Designing a minibinder against Pmgp_01191

A tryptophan sits on a helix of Pmgp_01191, a UPF0102 protein from Bacillota, with arginines along the same helix and strands and loops nearby. This is the site addressed by a 91-residue minibinder. All structures and binding effects here are inferred by computation, not observed.

Target: MTIRRKQLGSKGEEAACQYLKKNGYRILCRNYSCSLGEIDIVAQEGEYLVFVEVRSKSSEGFGLAEESITKRKQSRLRQLAWYYLKAERKTGSDCRFDVIAVEFDLDDRVKRLEHIENAF

Starting binder: MEKRKERRERMKELEEIFKKDLKELLKELEKKLGKEKVKELKEEVKKIAKEKVDNEEKFEEKYMFVLANKVFELLDAFDEAEEEAAEEAAQ

Co-folded model of the target and the binder:
């Protein structure tokens, strides 16, 4: 992964967190990881636990912000969420999986942010 | 009491979704390795899970976790190899 991509991903995640806080979500965890992989953001909205995948794209046309999540990635995220729920003793909670797509302009400012609830 | 029953049923729902996901991933792996190698993998994982637990519920949880890890690792490796082969064929 290039330095540019790492910077873009980190900025996208931060933008997503600020957006979520502004919209009444409580951030419970960032970059939750285990041997299965990583969840970008775990948040709470009311009684919902929301597992968020963040996708970033630059205005130069590079990145994955507009691409759908593959079935394998969906399966991996569901497995990760299940183990999060068990580890935190929250297996009875309502949950959902969201995508936040962030597009940056040439000055690395957020040009567009799309929050897709129940993406999968 | 009613809230506990609702939570228990929701937990079963989630567990069934995870089992379905793993079943689909295993079918995909069978297409790449063949049924016999996948059977061998499952038996190996059962041995690993059985050694560390003393009840059926914890066994199944350990089994699914270890199996999912190995299945994702193998499928990721096949995808990388296929992408490399496709790039070479296109040249």
């Amino acid at each position: 992964m290039t330095i540019r991509r790492k910077q873009l991903g980190s900025k996208g995640e931060e933008a997503a967190c600020q957006y979520l806080k502004k919209n009444g979500y409580r951030i419970l965890c960032r970059n939750y990881s285990c041997s299965l992989g990583e969840i970008d953001i775990v948040a709470q909205e009311g009684e919902y636990l929301v597992f968020v995948e963040v996708r970033s794209k630059s205005s130069e046309g590079f990145g994955l912000a507009e691409e759908s999540i593959t079935k394998r990635k969906q399966s991996r995220l569901r497995q990760l969420a299940w183990y999060y729920l068990k580890a935190e003793r929250k297996t009875g909670s309502d949950c959902r999986f969201d995508v936040i797509a962030v597009e940056f302009d040439l000055d690395d400012r957020v040009k567009r942010l799309e929050h897709i609830e129940n993406a999968f | 009491m009613e809230k506990r029953k609702e939570r228990r049923e929701r937990m079963k729902e989630l567990e069934e979704i995870f089992k379905k996901d793993l079943k689909e991933l295993l079918k995909e792996l069978e297409k790449k390795l063949g049924k016999e190698k996948v059977k061998e993998l499952k038996e190996e994982v059962k041995k690993i899970a059985k050694e560390k637990v003393d009840n059926e519920e914890k066994f199944e949880e350990k089994y699914m976790f270890v199996l999912a890890n190995k299945v994702f690792e193998l499928l990721d490796a096949f995808d990388e190899a296929e992408e490399e082969a496709a790039e070479e064929a296109a040249q």

Changes are always to the binder. Each variant is built on and compared with the reference, the best design so far.

Is predicted binding lower or higher after E9Y and F18W? Strand residue E9 has no steady contact, while F18, in the first helix, lies against target W82 and has a backbone-mediated hydrogen bond with Q79.

Result: Higher, and this variant becomes the reference. The pose shifts. Y9 pairs backbone to backbone with target C95 and rests on F97, while W18 lies against target Q79 and W82. The new strand pairing may help, though neither change is isolated.

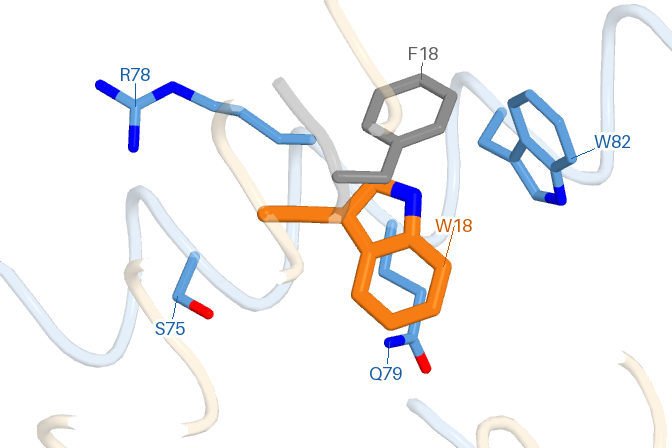
F18W near target Q79 and W82, with the old side chain gray, the new one orange and target residues blue. The close-ups each come from a single predicted structure, whose polar contacts are dashed; some don't hold up in repeat predictions, and the text doesn't count them.

Could you tell me whether R8H and R10L are likely to hurt the interaction? On the binder's strand, R8 hydrogen-bonds to target Y48 and R10 forms a salt bridge with target D94.

Result: No, it probably stays the same, and the reference stands. H8 still leans on target Y48, and L10 only grazes D94. The lost polar bonds seem dispensable, perhaps because water competes for them.

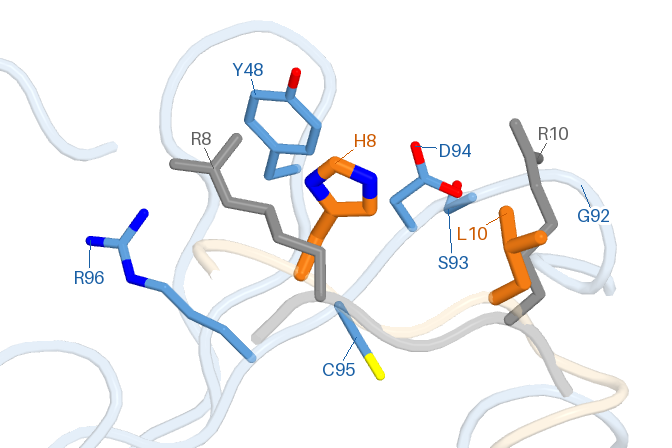
R8H and R10L near target Y48 and D94.

What do L75D and D76S do to affinity? In the third helix, L75 meets target R72 through packing and a backbone hydrogen bond, and D76 forms salt bridges with target R72 and R76.

Result: They lower predicted affinity, so both are dropped. D75 gains a salt bridge to target R72, but S76 holds no steady contact. Moving the negative charge along by one position apparently cannot replace an aspartate placed between the arginines.

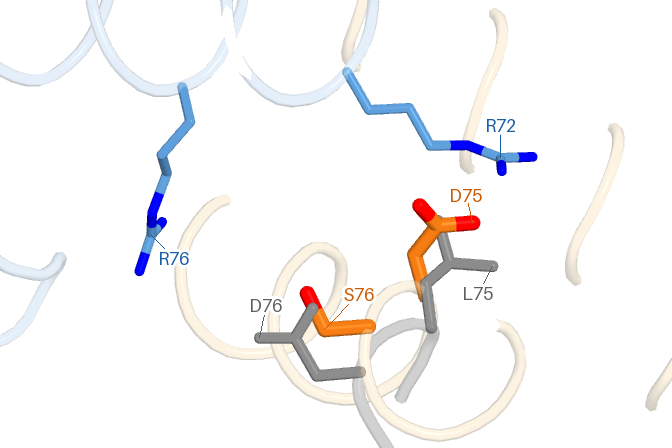
L75D and D76S beside target R72 and R76.

If Y9M, M11E and F72H were adopted, would they be worth keeping? Y9 pairs with target C95 and touches F97. Loop residue M11 rests on target W82, L85, K86 and T91, and F72, in the third helix, on target L36, R72, S75 and R76.

Result: No, predicted binding declines. M9 keeps the pairing and E11 adds bonds to target W82 and K86, but H72 loses target L36. The smaller, more polar ring may be the cost, as may a charge beside target L85.

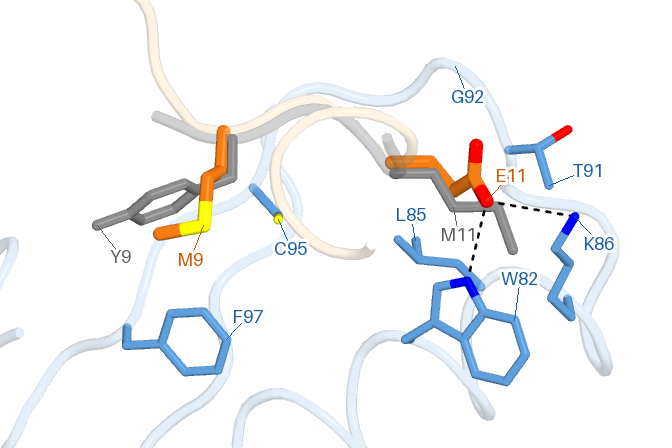
M11E and Y9M near target W82, K86, C95 and F97.

Would ordering R10L with D76G give me a better binder? R10 pairs with target D94, and D76 with target R72 and R76.

Result: No, a worse one is predicted. L10 and G76 merely brush target D94 and R72, respectively. Since R10L was tolerated earlier, suspicion falls on glycine, which removes the salt bridges and tends to loosen helices.

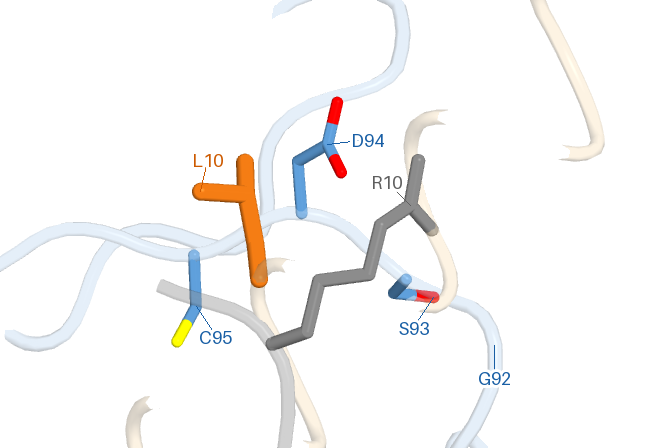
R10L beside target S93 and D94.

How do F65D and D79V affect the thermodynamic favourability of binding? In the third helix, F65 lies on target L36 and Y83, and D79 forms a salt bridge with target R72.

Result: Modelled favourability goes down, and the reference stays. D65 hydrogen-bonds to target Y83 but leaves L36, which binder F72 also loses. V79 touches target R72 without balancing its charge. Both the uncovered leucine and the missing salt bridge could contribute.

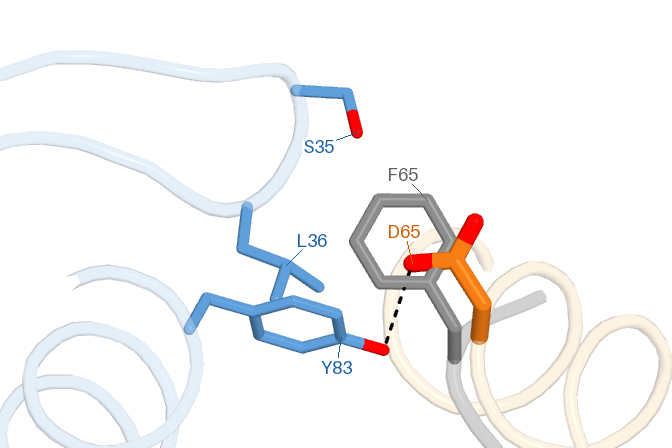
F65D near target L36 and Y83.

Is predicted binding lower or higher after D21L and E61F? D21, in the first helix, touches target S75 and forms a salt bridge with R78. E61, in the third, forms one with target K86.

Result: Far lower, and the variant is discarded. The complex cannot be modelled with confidence, so its contacts are unknown. Placing greasy side chains opposite positive charges is a plausible cause.

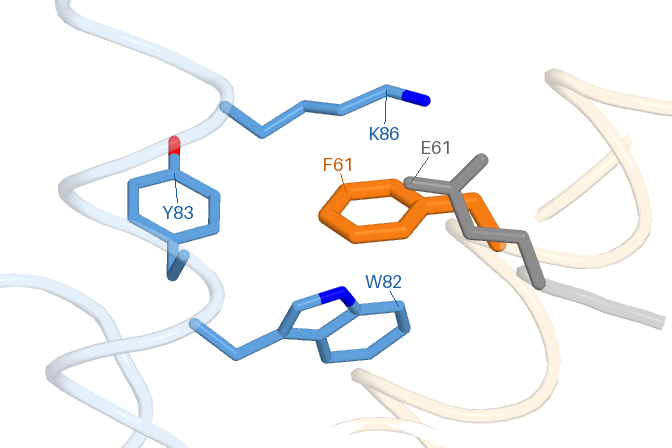
E61F near target W82, Y83 and K86.

Are E61K and D76E likely to hurt the interaction? E61 pairs with target K86, and D76 with target R72 and R76.

Result: Yes, they likely do, and neither is kept. K61 hardly reaches target W82 or K86, whose charge it now shares. E76 keeps the bridge to target R76 but loses R72, suggesting that side-chain length matters here as well as charge.

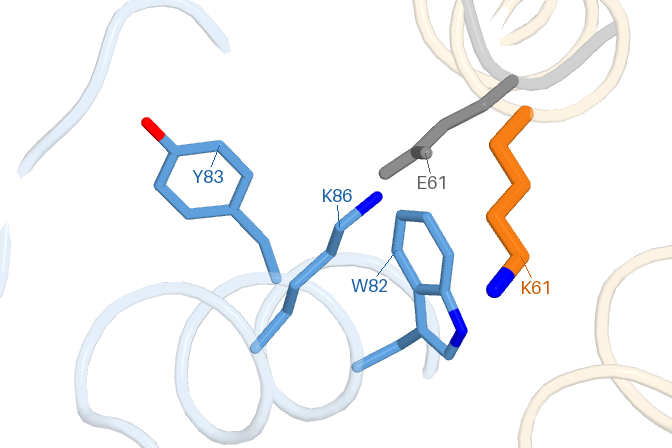
E61K near target W82 and K86.

What do M1A and Y9H do to affinity? M1, at the binder's tip, has no lasting contact, while Y9 pairs with target C95 and rests on F97.

Result: Nothing meaningful; predicted affinity holds steady and the reference remains. A1 stays free, and H9 keeps the tyrosine's contacts. Another flat ring seems able to do the same job.

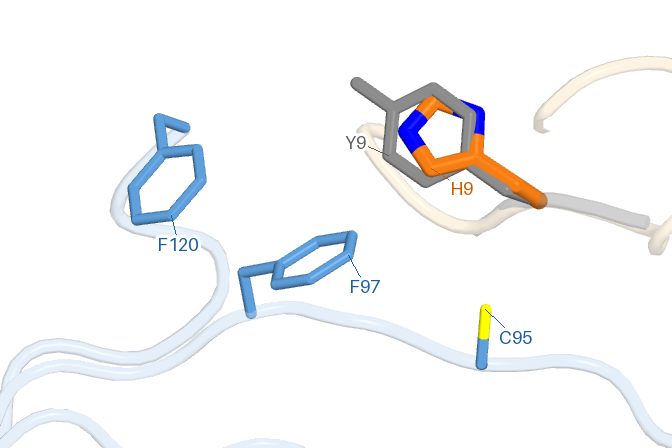
Y9H beside target C95 and F97.

Would L14F and F72L be worth adopting? L14, in the first helix, nestles among target R78, A81, W82 and F97, while F72 spans target L36, R72, S75 and R76.

Result: No, predicted binding declines. F14 adds target L85 to its contacts, but L72 retains only target R76. Leucine probably lacks the breadth to cover this patch, although crowding at position 14 cannot be excluded.

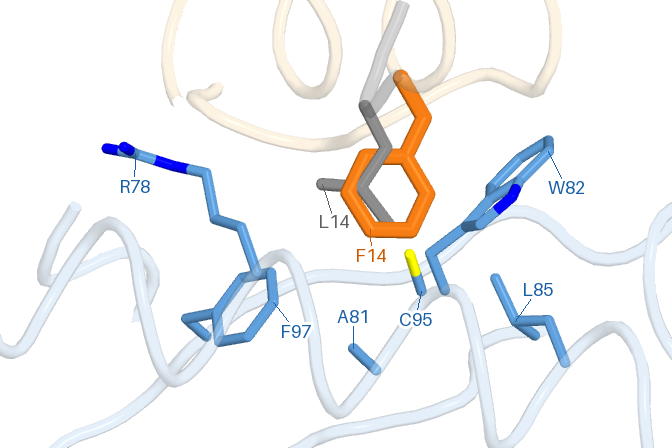
L14F among target R78, A81, W82, L85 and F97.

Would ordering M11G, V38A and E60R give me a better binder? M11 lies on target W82, L85, K86 and T91. V38 and E60, in the second and third helices, have no steady target contact.

Result: Yes, a better one is predicted, and it becomes the reference. G11 trades side-chain packing for backbone-to-backbone hydrogen bonds with target T91 and S93, while A38 and R60 remain out of contact. Glycine may let the loop draw closer, though the other changes could act indirectly.

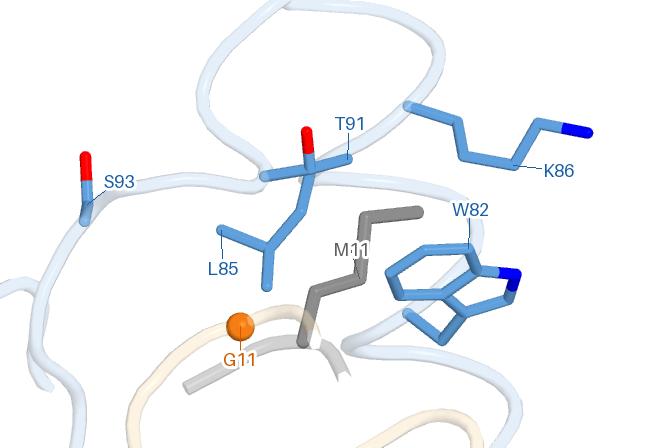
M11G near target W82, T91 and S93.

How do E6Q and A68M affect the favourability of binding? Loop residue E6 grazes target N118, and A68, in the third helix, only skims target L36 and Q79.

Result: Computed favourability goes down, so both are dropped. Q6 makes no steady contact, M68 presses on target L36 and Q79, and binder W18 loses target R78. The contacts give no clear explanation, though methionine may crowd the interface.

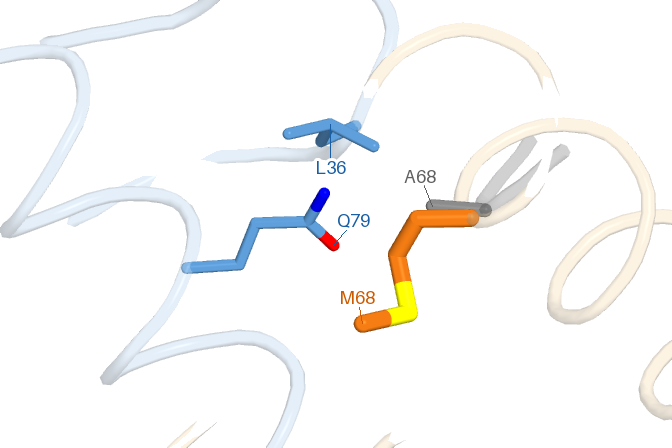
A68M beside target L36 and Q79.

Is predicted binding lower or higher after W18K and N69D? W18 lies on target R78, Q79 and W82. N69, in the third helix, hydrogen-bonds to target S35 and touches L36.

Result: Higher, making this the reference. K18 lies along target Q79 and W82, with a backbone-mediated hydrogen bond to Q79, and D69 keeps the bond to target S35. Binder F65 also gains a hydrogen bond with target Y83. A slimmer side chain may let the helices settle, and aspartate may suit the positively charged site, but their shares cannot be separated.

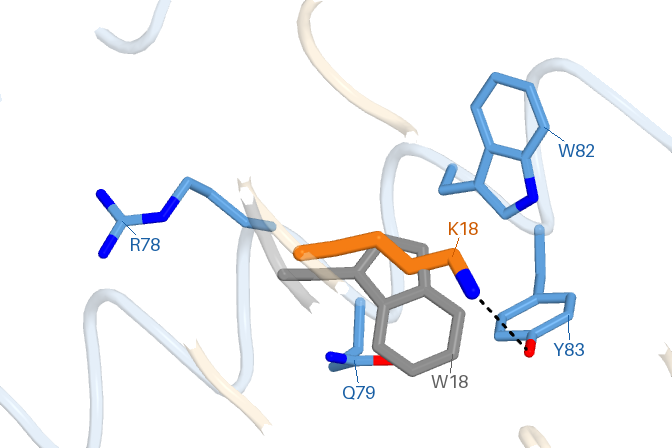
W18K near target R78, Q79, W82 and Y83.

Could you say whether R10W and K18W are likely to hurt the interaction? R10 now scarcely touches target D94, while K18 meets target Q79 and W82.

Result: Yes, they likely do, and the reference stands. W10 only brushes target T91 through D94. W18 spreads over target R78, Q79, W82 and Y83, but binder F65 loses its hydrogen bond with Y83 and binder F72 loses Q79. Bulk at position 18 may displace its neighbours, though R10W could also be responsible.

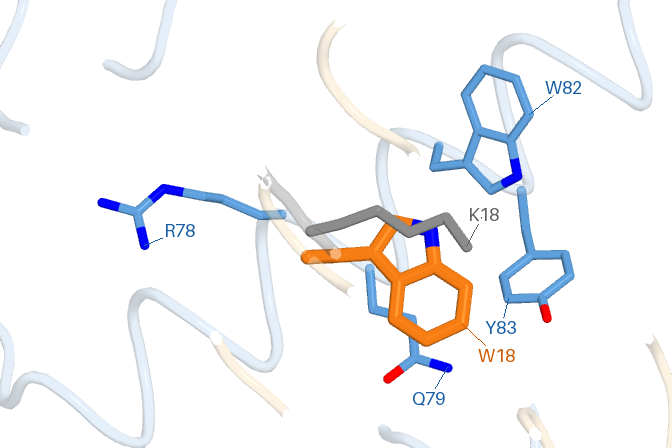
K18W near target R78, Q79, W82 and Y83.

What do R7Y, D21T and L25F do to affinity? Loop residue R7 has no steady contact. In the first helix, D21 touches target S75 and pairs with R78, and L25 grazes target R72 and S75.

Result: They lower predicted affinity, and none is kept. Y7 reaches target N118, T21 hydrogen-bonds to target S75, and F25 rests on target K71, R72 and S75. These gains may not repay the lost salt bridge, in keeping with the earlier variant that removed D21.

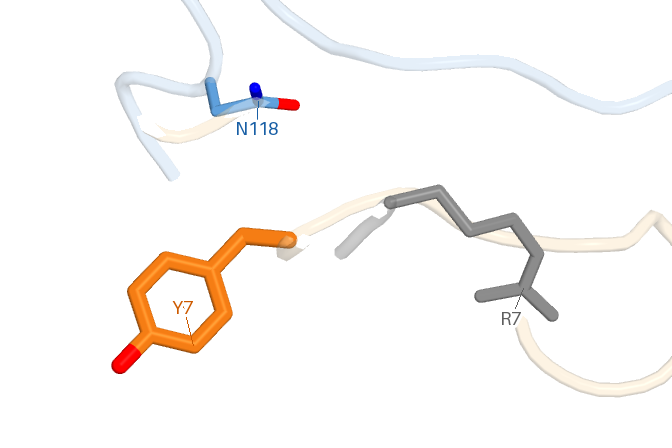
R7Y near target N118, with the old binder laid onto the new pose.

Would R7Q and F72N be worth keeping if adopted? R7 has no regular partner, while F72 covers target L36, R72, S75, R76 and Q79.

Result: No, predicted binding declines sharply. Q7 touches target N118. N72 hydrogen-bonds to target Q79 and touches R76 but abandons the rest. As with histidine and leucine, losing the broad hydrophobic ring is the likely cost.

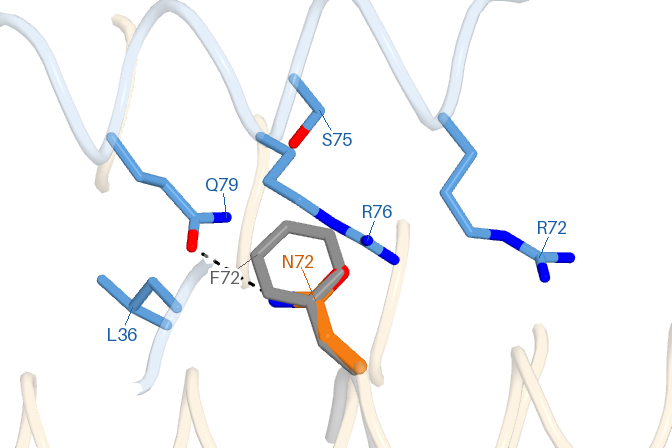
F72N among target L36, R72, S75, R76 and Q79.

Would ordering E6W, Y9D and F65W give me a better binder? E6 has no steady contact. Y9 hydrogen-bonds to target R78, rests on F97 and pairs with C95, while F65 lies on target C34, L36 and Y83.

Result: No, a worse one is predicted, and the reference stays. W6 touches target N118, and W65 keeps the packing but not the backbone hydrogen bond with target Y83. D9 loses the strand pairing and only skims target S93 and D94. Aspartate is a poor strand former and cannot cover target F97, making it the likeliest cause.

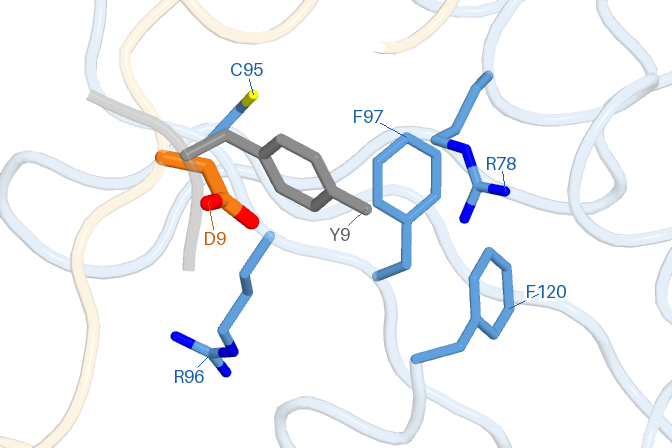
Y9D near target R78, C95 and F97.

The best design overall is the W18K and N69D variant, which also carries E9Y, M11G, V38A and E60R. Its interface is modelled with confidence, and its predicted binding is far better than the start's.

Final binder: MEKRKERRYRGKELEEIKKKDLKELLKELEKKLGKEKAKELKEEVKKIAKEKVDNEEKFREKYMFVLADKVFELLDAFDEAEEEAAEEAAQ

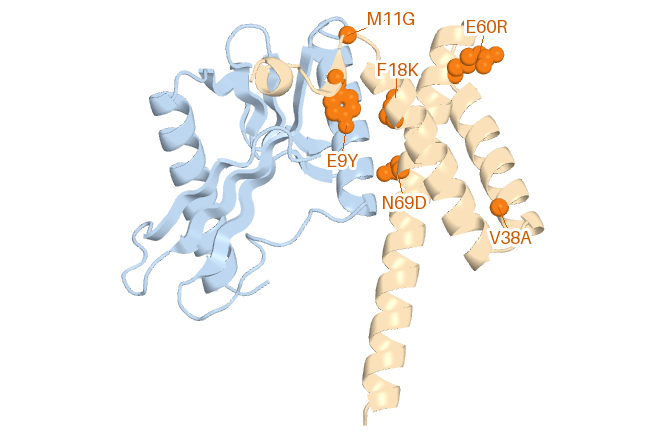
The final complex, with the target pale blue, the binder pale orange and side chains that differ from the start as orange spheres.

What does this target want from a binder? The predictions favor a hydrophobic centre, with binder F72 across target L36 and the arginine-bearing helix, F65 on target L36 and Y83, and L14 against target A81, W82 and F97. Around it they favor acidic side chains: binder D21 facing target R78, D76 between target R72 and R76, and E28 and D79 near target R72.

They also favor a ring such as tyrosine or histidine at binder position 9, whose backbone pairs with target C95, along with glycine at 11, lysine at 18 beside target W82 and aspartate at 69 beside target S35. Because changes came in groups, these individual preferences remain inferences.

The predictions argue against shrinking F72, making F65 polar, replacing D21, D76 or E61, or putting aspartate at position 9. Adding bulk simply to touch more of the target is no reliable route to better predicted binding.